# Designing a minibinder against a glutamine amidotransferase domain

The target is a bacterial type 1 glutamine amidotransferase domain-containing protein.

Target sequence: MFSIFFFFRSDDVNARYWNDDAFRNKLSHTLKLSEAKSDDYSSVLFVGGHGTMWDFPDSPDVQRIIRELYEANKPVAAVCHGPAALVNATLSDGRYLVEGKRVAAFTDAEERAVKLAEVVPFLLETTLKSRGAHHQAAGEWQPLTVVDGNLITGQNPQSATGVGEALRDKLNG

Starting binder: MYEIRLEKEGDEIHIYVRKKDGPLILALVDPSVILLMKDEDVKYMDAIIEVAKIILKIEYGLN

However plausible they look, all structures and binding effects here are computed predictions rather than measurements.

## The rim of the interface

Predicted binding under the binder mutations Val17 to Tyr and Ala47 to Met is roughly preserved. Neither original residue holds a steady contact. Tyr17 reaches target Trp18 and Asn19, and Met47 lies against target Asn14, Tyr17, Trp18 and Phe23. Losses elsewhere, including binder Lys53's hydrogen bond to target Thr161, may offset these gains. The starting binder remains the working design.

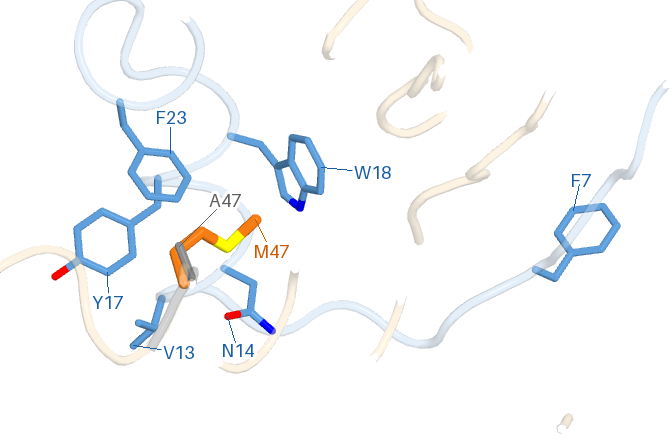
Ala47 to Met near target Tyr17, Trp18 and Phe23, with the old side chain gray, the new one orange and target residues blue. These views use one predicted model apiece and draw its polar contacts as dashes; some don't hold up in repeat predictions, and the text doesn't count them.

For Leu28 to Trp with Lys38 to Tyr, predicted binding is lower. Strand position 28 makes no lasting contact either way, and loop position 38 keeps its neighbour, target Tyr41. The binder moves, but these contacts do not explain the decline.

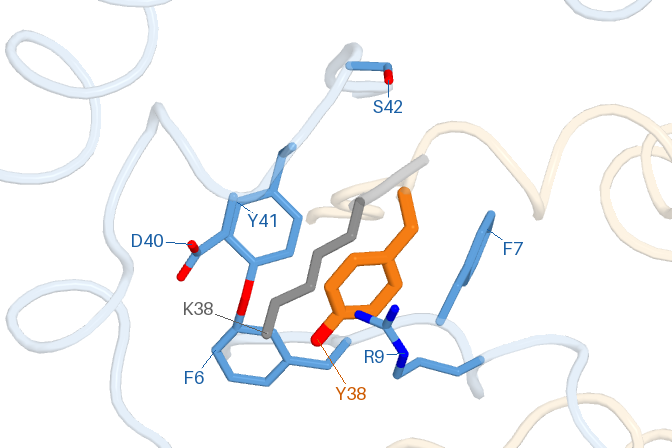
Lys38 to Tyr beside target Asp40, Tyr41 and Ser42.

## The binder's fourth strand and its surroundings

The mutant with Ile34 to Arg and Lys43 to Pro is modelled to engage the target far less strongly than the working design, and cannot be placed reliably. Ile34 normally rests against target Phe46 and Phe56, a greasy surface ill suited to a charge. Position 43 has no steady contact, but proline could disrupt its helix, so either mutation may be responsible.

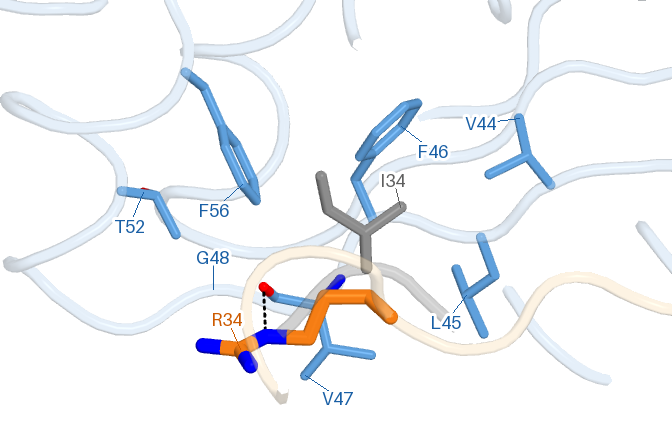
Ile34 to Arg near target Phe46 and Phe56.

Under Leu35 to Met and Met45 to Glu, interaction is expected to be strongly disfavoured, again with no dependable binding geometry. Leu35 pairs its backbone with target Leu45 and touches Val47, while helical Met45 covers target Leu167 and Arg168. Flexible methionine may fit the strand less snugly, and glutamate would put a charge against a leucine.

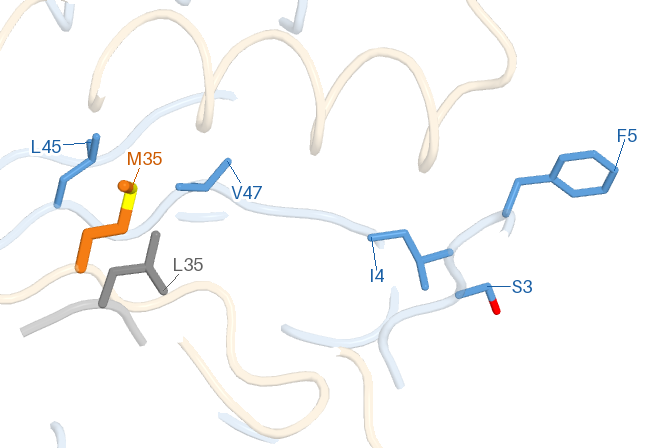
Leu35 to Met beside target Leu45 and Val47.

When it comes to Ile25 to Trp and Ile34 to Trp, predicted binding gets worse, and the binder's placement is uncertain. Ile25, in the third strand, has no steady contact to lose. Both tryptophan and arginine are larger than Ile34, so space beside target Phe46 and Phe56 may be limited, though neither is tested alone.

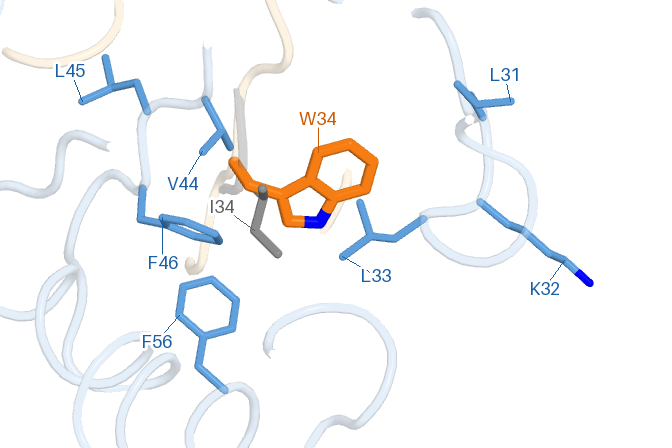
Ile34 to Trp near target Phe46 and Phe56.

Predicted binding under Leu6 to Val and Ser32 to Thr is improved. Val6, in the first strand, newly grazes target Ile4. Loop residue Ser32 hydrogen-bonds to target Asp55 and rests on Phe56, whereas Thr32 only brushes these and Thr52. The benefit may come from the binder's repositioning: its Arg5 now hydrogen-bonds to target Asn19, and its Glu7 and Glu9 form salt bridges with target Arg24. This mutant becomes the working design.

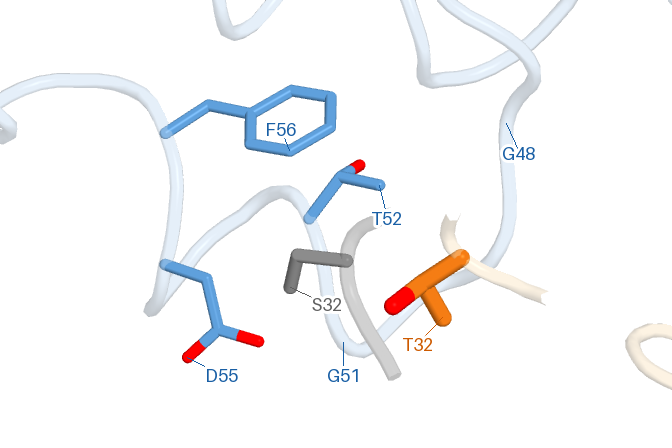
Ser32 to Thr near target Thr52, Asp55 and Phe56.

For Ala27 to Lys with Ala52 to Glu, computed binding is lower. Strand residue Ala27 touches target Leu27, a hydrophobic contact that charged lysine gives up. Helical Glu52 keeps target Val47 and adds Ala160, but the displaced binder loses its links from Arg5 to target Asn19 and from Glu9 to target Arg24. The pair does not show which mutation costs more.

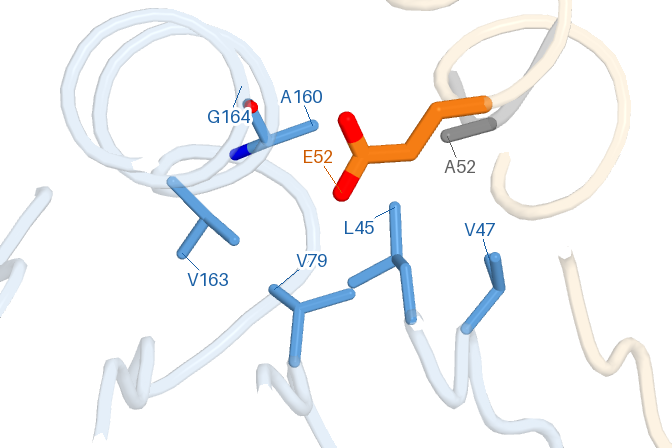
Ala52 to Glu near target Val47 and Ala160.

The mutant with Tyr16 to Leu and Leu36 to Ala is predicted to engage the target less strongly than the working design. Tyr16, in the second strand, lies against target Trp18, Arg24 and Leu27 and hydrogen-bonds to Arg24; leucine keeps none of this. Leu36 fills a hydrophobic site formed by target Tyr41, Val44 and Ile65, of which alanine reaches only Tyr41. Both smaller side chains plausibly contribute to the loss.

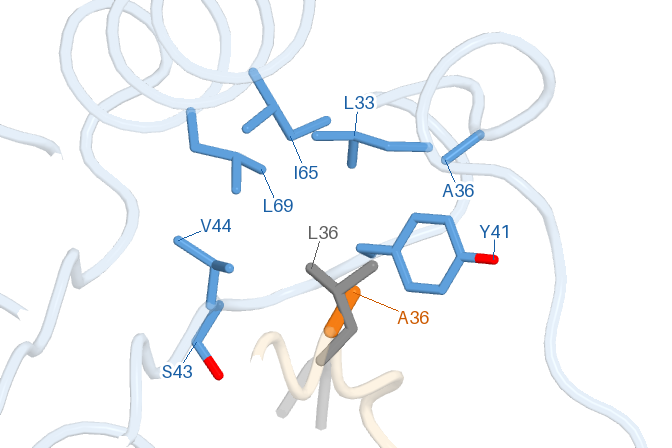
Leu36 to Ala near target Tyr41, Val44 and Ile65.

Under Met37 to Pro and Tyr44 to Phe, interaction is expected to be favoured. Met37 pairs with the backbone of target Ser42 and Ser43 and touches Leu167. Proline, which lacks an amide hydrogen, keeps only a backbone bond to Ser42. Helix position 44 makes no steady contact either way. Binder Thr32 now pairs with target Val47, originally the partner of binder Val33, suggesting that the strand has slipped by one residue. Both mutations join the working design, despite the loss of salt bridges to target Arg24.

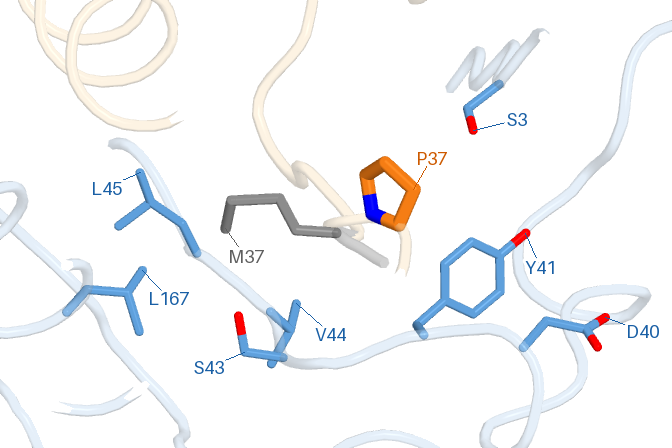
Met37 to Pro near target Tyr41, Ser43 and Leu167.

## The binder's other strands and its helix

When it comes to Arg18 to Gln and Leu26 to Gln, modelled binding gets worse. Arg18 lies against target Trp18, a contact the shorter glutamine loses. Position 26 trades target Ser3 for glancing contacts with Phe5 and Phe8. Binder Tyr16 and Leu24 also leave target Phe23, so poorer coverage of this aromatic patch may be the cause.

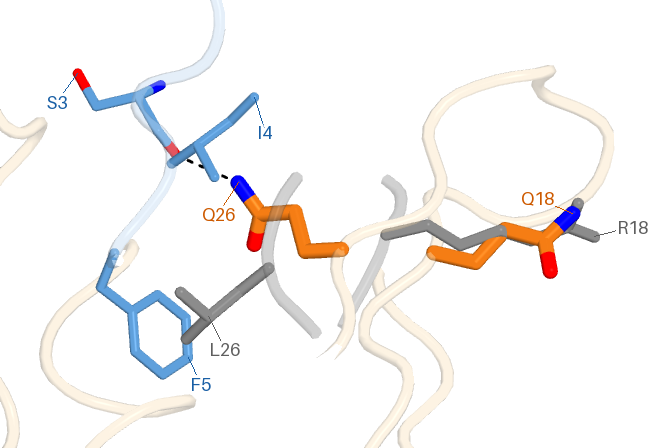
Leu26 to Gln and Arg18 to Gln, with target Ser3, Ile4 and Phe5 drawn and the old binder laid onto the new pose.

Predicted binding under Glu50 to Gln and Glu59 to Lys is improved. Both sit in the helix: position 50 has no steady contact before or after, and position 59 stays against target Gly49. Binder Leu56 even loses target Gly48 and Cys80. The more positive charge may help, but the contacts do not explain the gain. The working design takes both mutations.

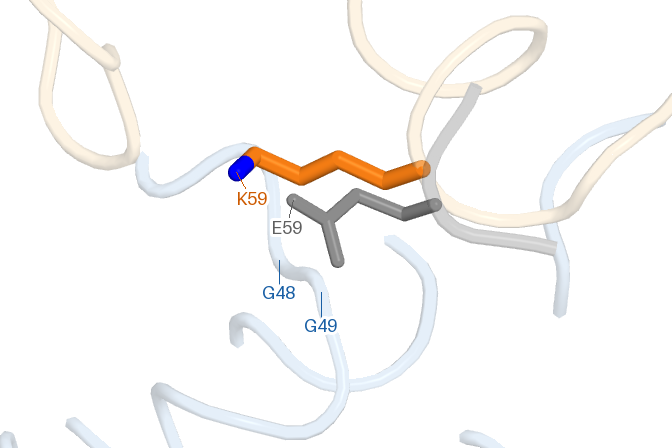
Glu59 to Lys beside target Gly48 and Gly49.

For Leu26 to Phe with Leu56 to Met, predicted binding is lower. Phe26 meets target Phe6 and Phe7, where leucine only skims Phe6. Helical Met56 retains target Val47, Val79 and Pro157 and adds Gly48 and Cys80. However, binder Leu36 leaves target Ser43 and Leu167, and binder Pro37 loses its bond to target Ser42. The local gains seem to come at the fourth strand's expense.

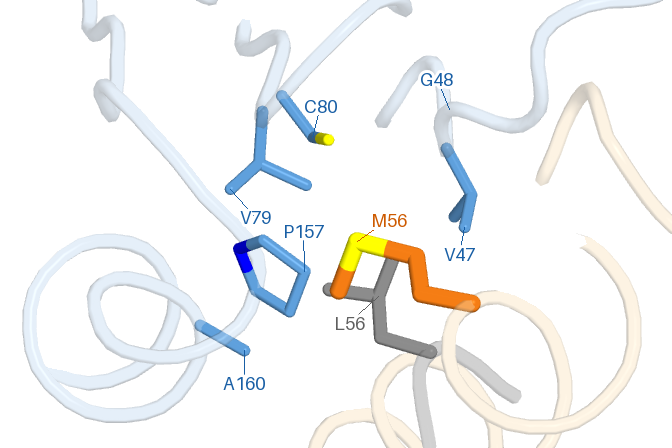
Leu56 to Met among target Val47, Gly48, Val79, Cys80 and Pro157.

The mutant with Thr32 to Ser, Ile48 to Phe and Leu62 to Phe is modelled to engage the target far less strongly than the working design. Serine keeps the backbone pairing with target Val47 and the contact with Phe56, but loses Thr52. Helical Phe48 presses more firmly on target Leu45, loop position 62 stays on target Pro157, and binder Leu36 loses target Leu167. The added bulk may unseat the binder, though these modest changes hardly explain so large a drop.

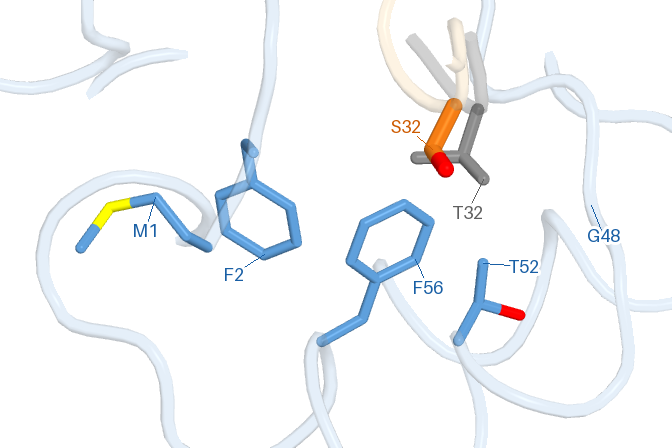
Thr32 to Ser near target Thr52 and Phe56.

Under Arg5 to Tyr and Glu9 to Gln, interaction is expected to be disfavoured. In the working design, these first-strand residues respectively touch target Trp18 and form a restored salt bridge with target Arg24. Neither replacement holds a steady contact, and neutral glutamine cannot form an ion pair. Losing both attachments probably loosens this side of the interface.

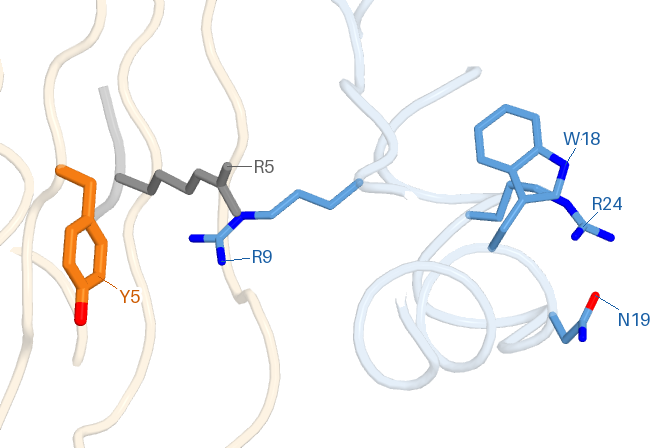
Arg5 to Tyr near target Trp18, Asn19 and Arg24.

When it comes to Arg5 to His, Ile25 to Arg and Ala52 to Glu, predicted binding gets better. His5 keeps target Trp18 and adds a hydrogen bond to it, while Arg25 gives up a faint contact with target Phe6. Where Ala52 only grazes target Leu45 and Val47, glutamate extends to Leu45, Val79 and Ala160. Binder Lys53 also regains its hydrogen bond to target Thr161. Glu52 appeared earlier in a poorer mutant, so any benefit may depend on its context. All three enter the working design.

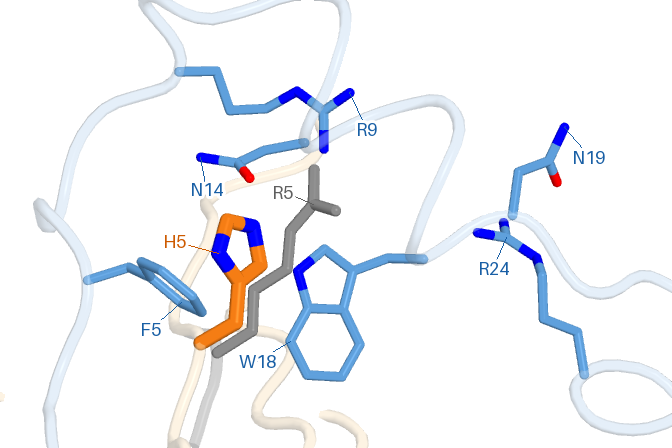
Arg5 to His near target Trp18, Asn19 and Arg24.

## The leucines of the fourth strand

Predicted binding under Ile4 to Phe and Leu36 to Gln is severely impaired. Ile4 pairs with the backbone of target Ser3 and Phe5 and touches Phe2 and Ile4; phenylalanine exchanges all this for target Phe8. Gln36 preserves the backbone bonds to target Ser42 and Ser43 but loses Leu167, as might be expected of a polar side chain. Weakening both strands together may explain the size of the effect.

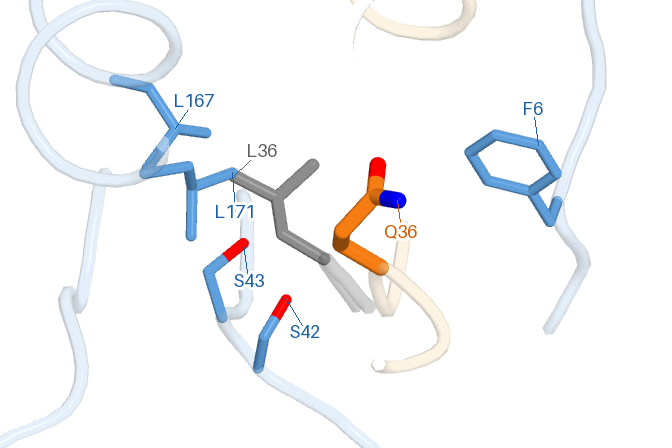
Leu36 to Gln near target Ser42, Ser43 and Leu167.

For Leu35 to Ile with Ile55 to Val, predicted binding is far lower, and no trustworthy placement emerges. Leu35 now occupies the site once held by binder Leu36, against target Leu33, Tyr41, Val44 and Ile65. Helical Ile55 touches target Val47. Moving one branch point and shortening another side chain could spoil a close fit, although the two effects cannot be separated.

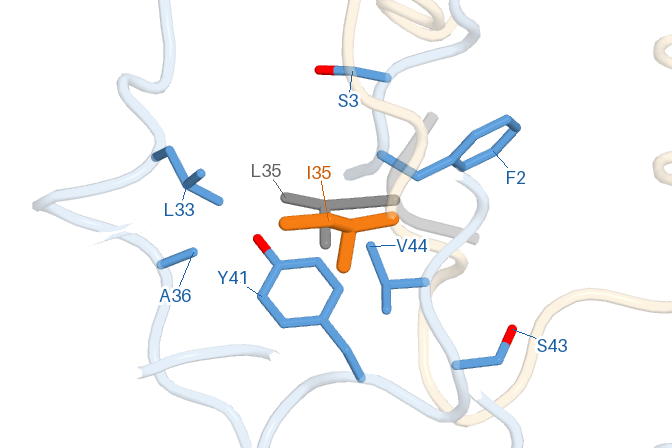
Leu35 to Ile near target Leu33, Tyr41 and Val44.

## What the target wants

The best design, predicted to bind far better than the start, carries Arg5 to His, Leu6 to Val, Ile25 to Arg, Ser32 to Thr, Met37 to Pro, Tyr44 to Phe, Glu50 to Gln, Ala52 to Glu and Glu59 to Lys.

Final binder: MYEIHVEKEGDEIHIYVRKKDGPLRLALVDPTVILLPKDEDVKFMDAIIQVEKIILKIKYGLN

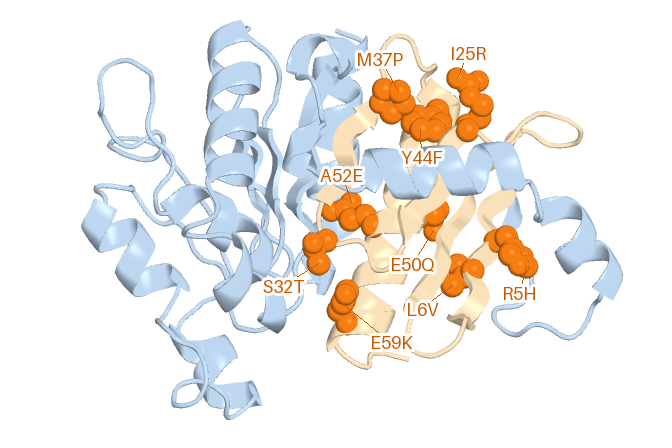
The whole final complex, with the target pale blue, the binder pale orange and side chains that differ from the start as orange spheres.

The predictions favour a binder strand, residues 32 to 37, paired with the target's backbone from Ser42 to Val47. Its side chains should be aliphatic and closely fitted: Ile34 against target Leu45 and Val47, Leu35 in the site around target Val44 and Ile65, and Leu36 against target Leu167.

In the modelled helix, hydrophobic Met45, Ile55 and Leu56 cover target Leu167, Val47 and Pro157. Polar groups complete this face, with binder Asp46 meeting target Arg168, binder Lys53 meeting target Thr161 and binder Tyr60 meeting target His81.

On the other side, the models favour binder Ile4 pairing with the target's N-terminal strand, histidine at 5 and tyrosine at 16 against target Trp18, and an acid at 9 for target Arg24.

Since every mutant combines mutations, each individual preference is an inference. Taken together, the predictions argue against charge or extra bulk at binder position 34, against shrinking or reshaping the strand's leucines or making them polar, and against gaining local contacts at the cost of strand pairing.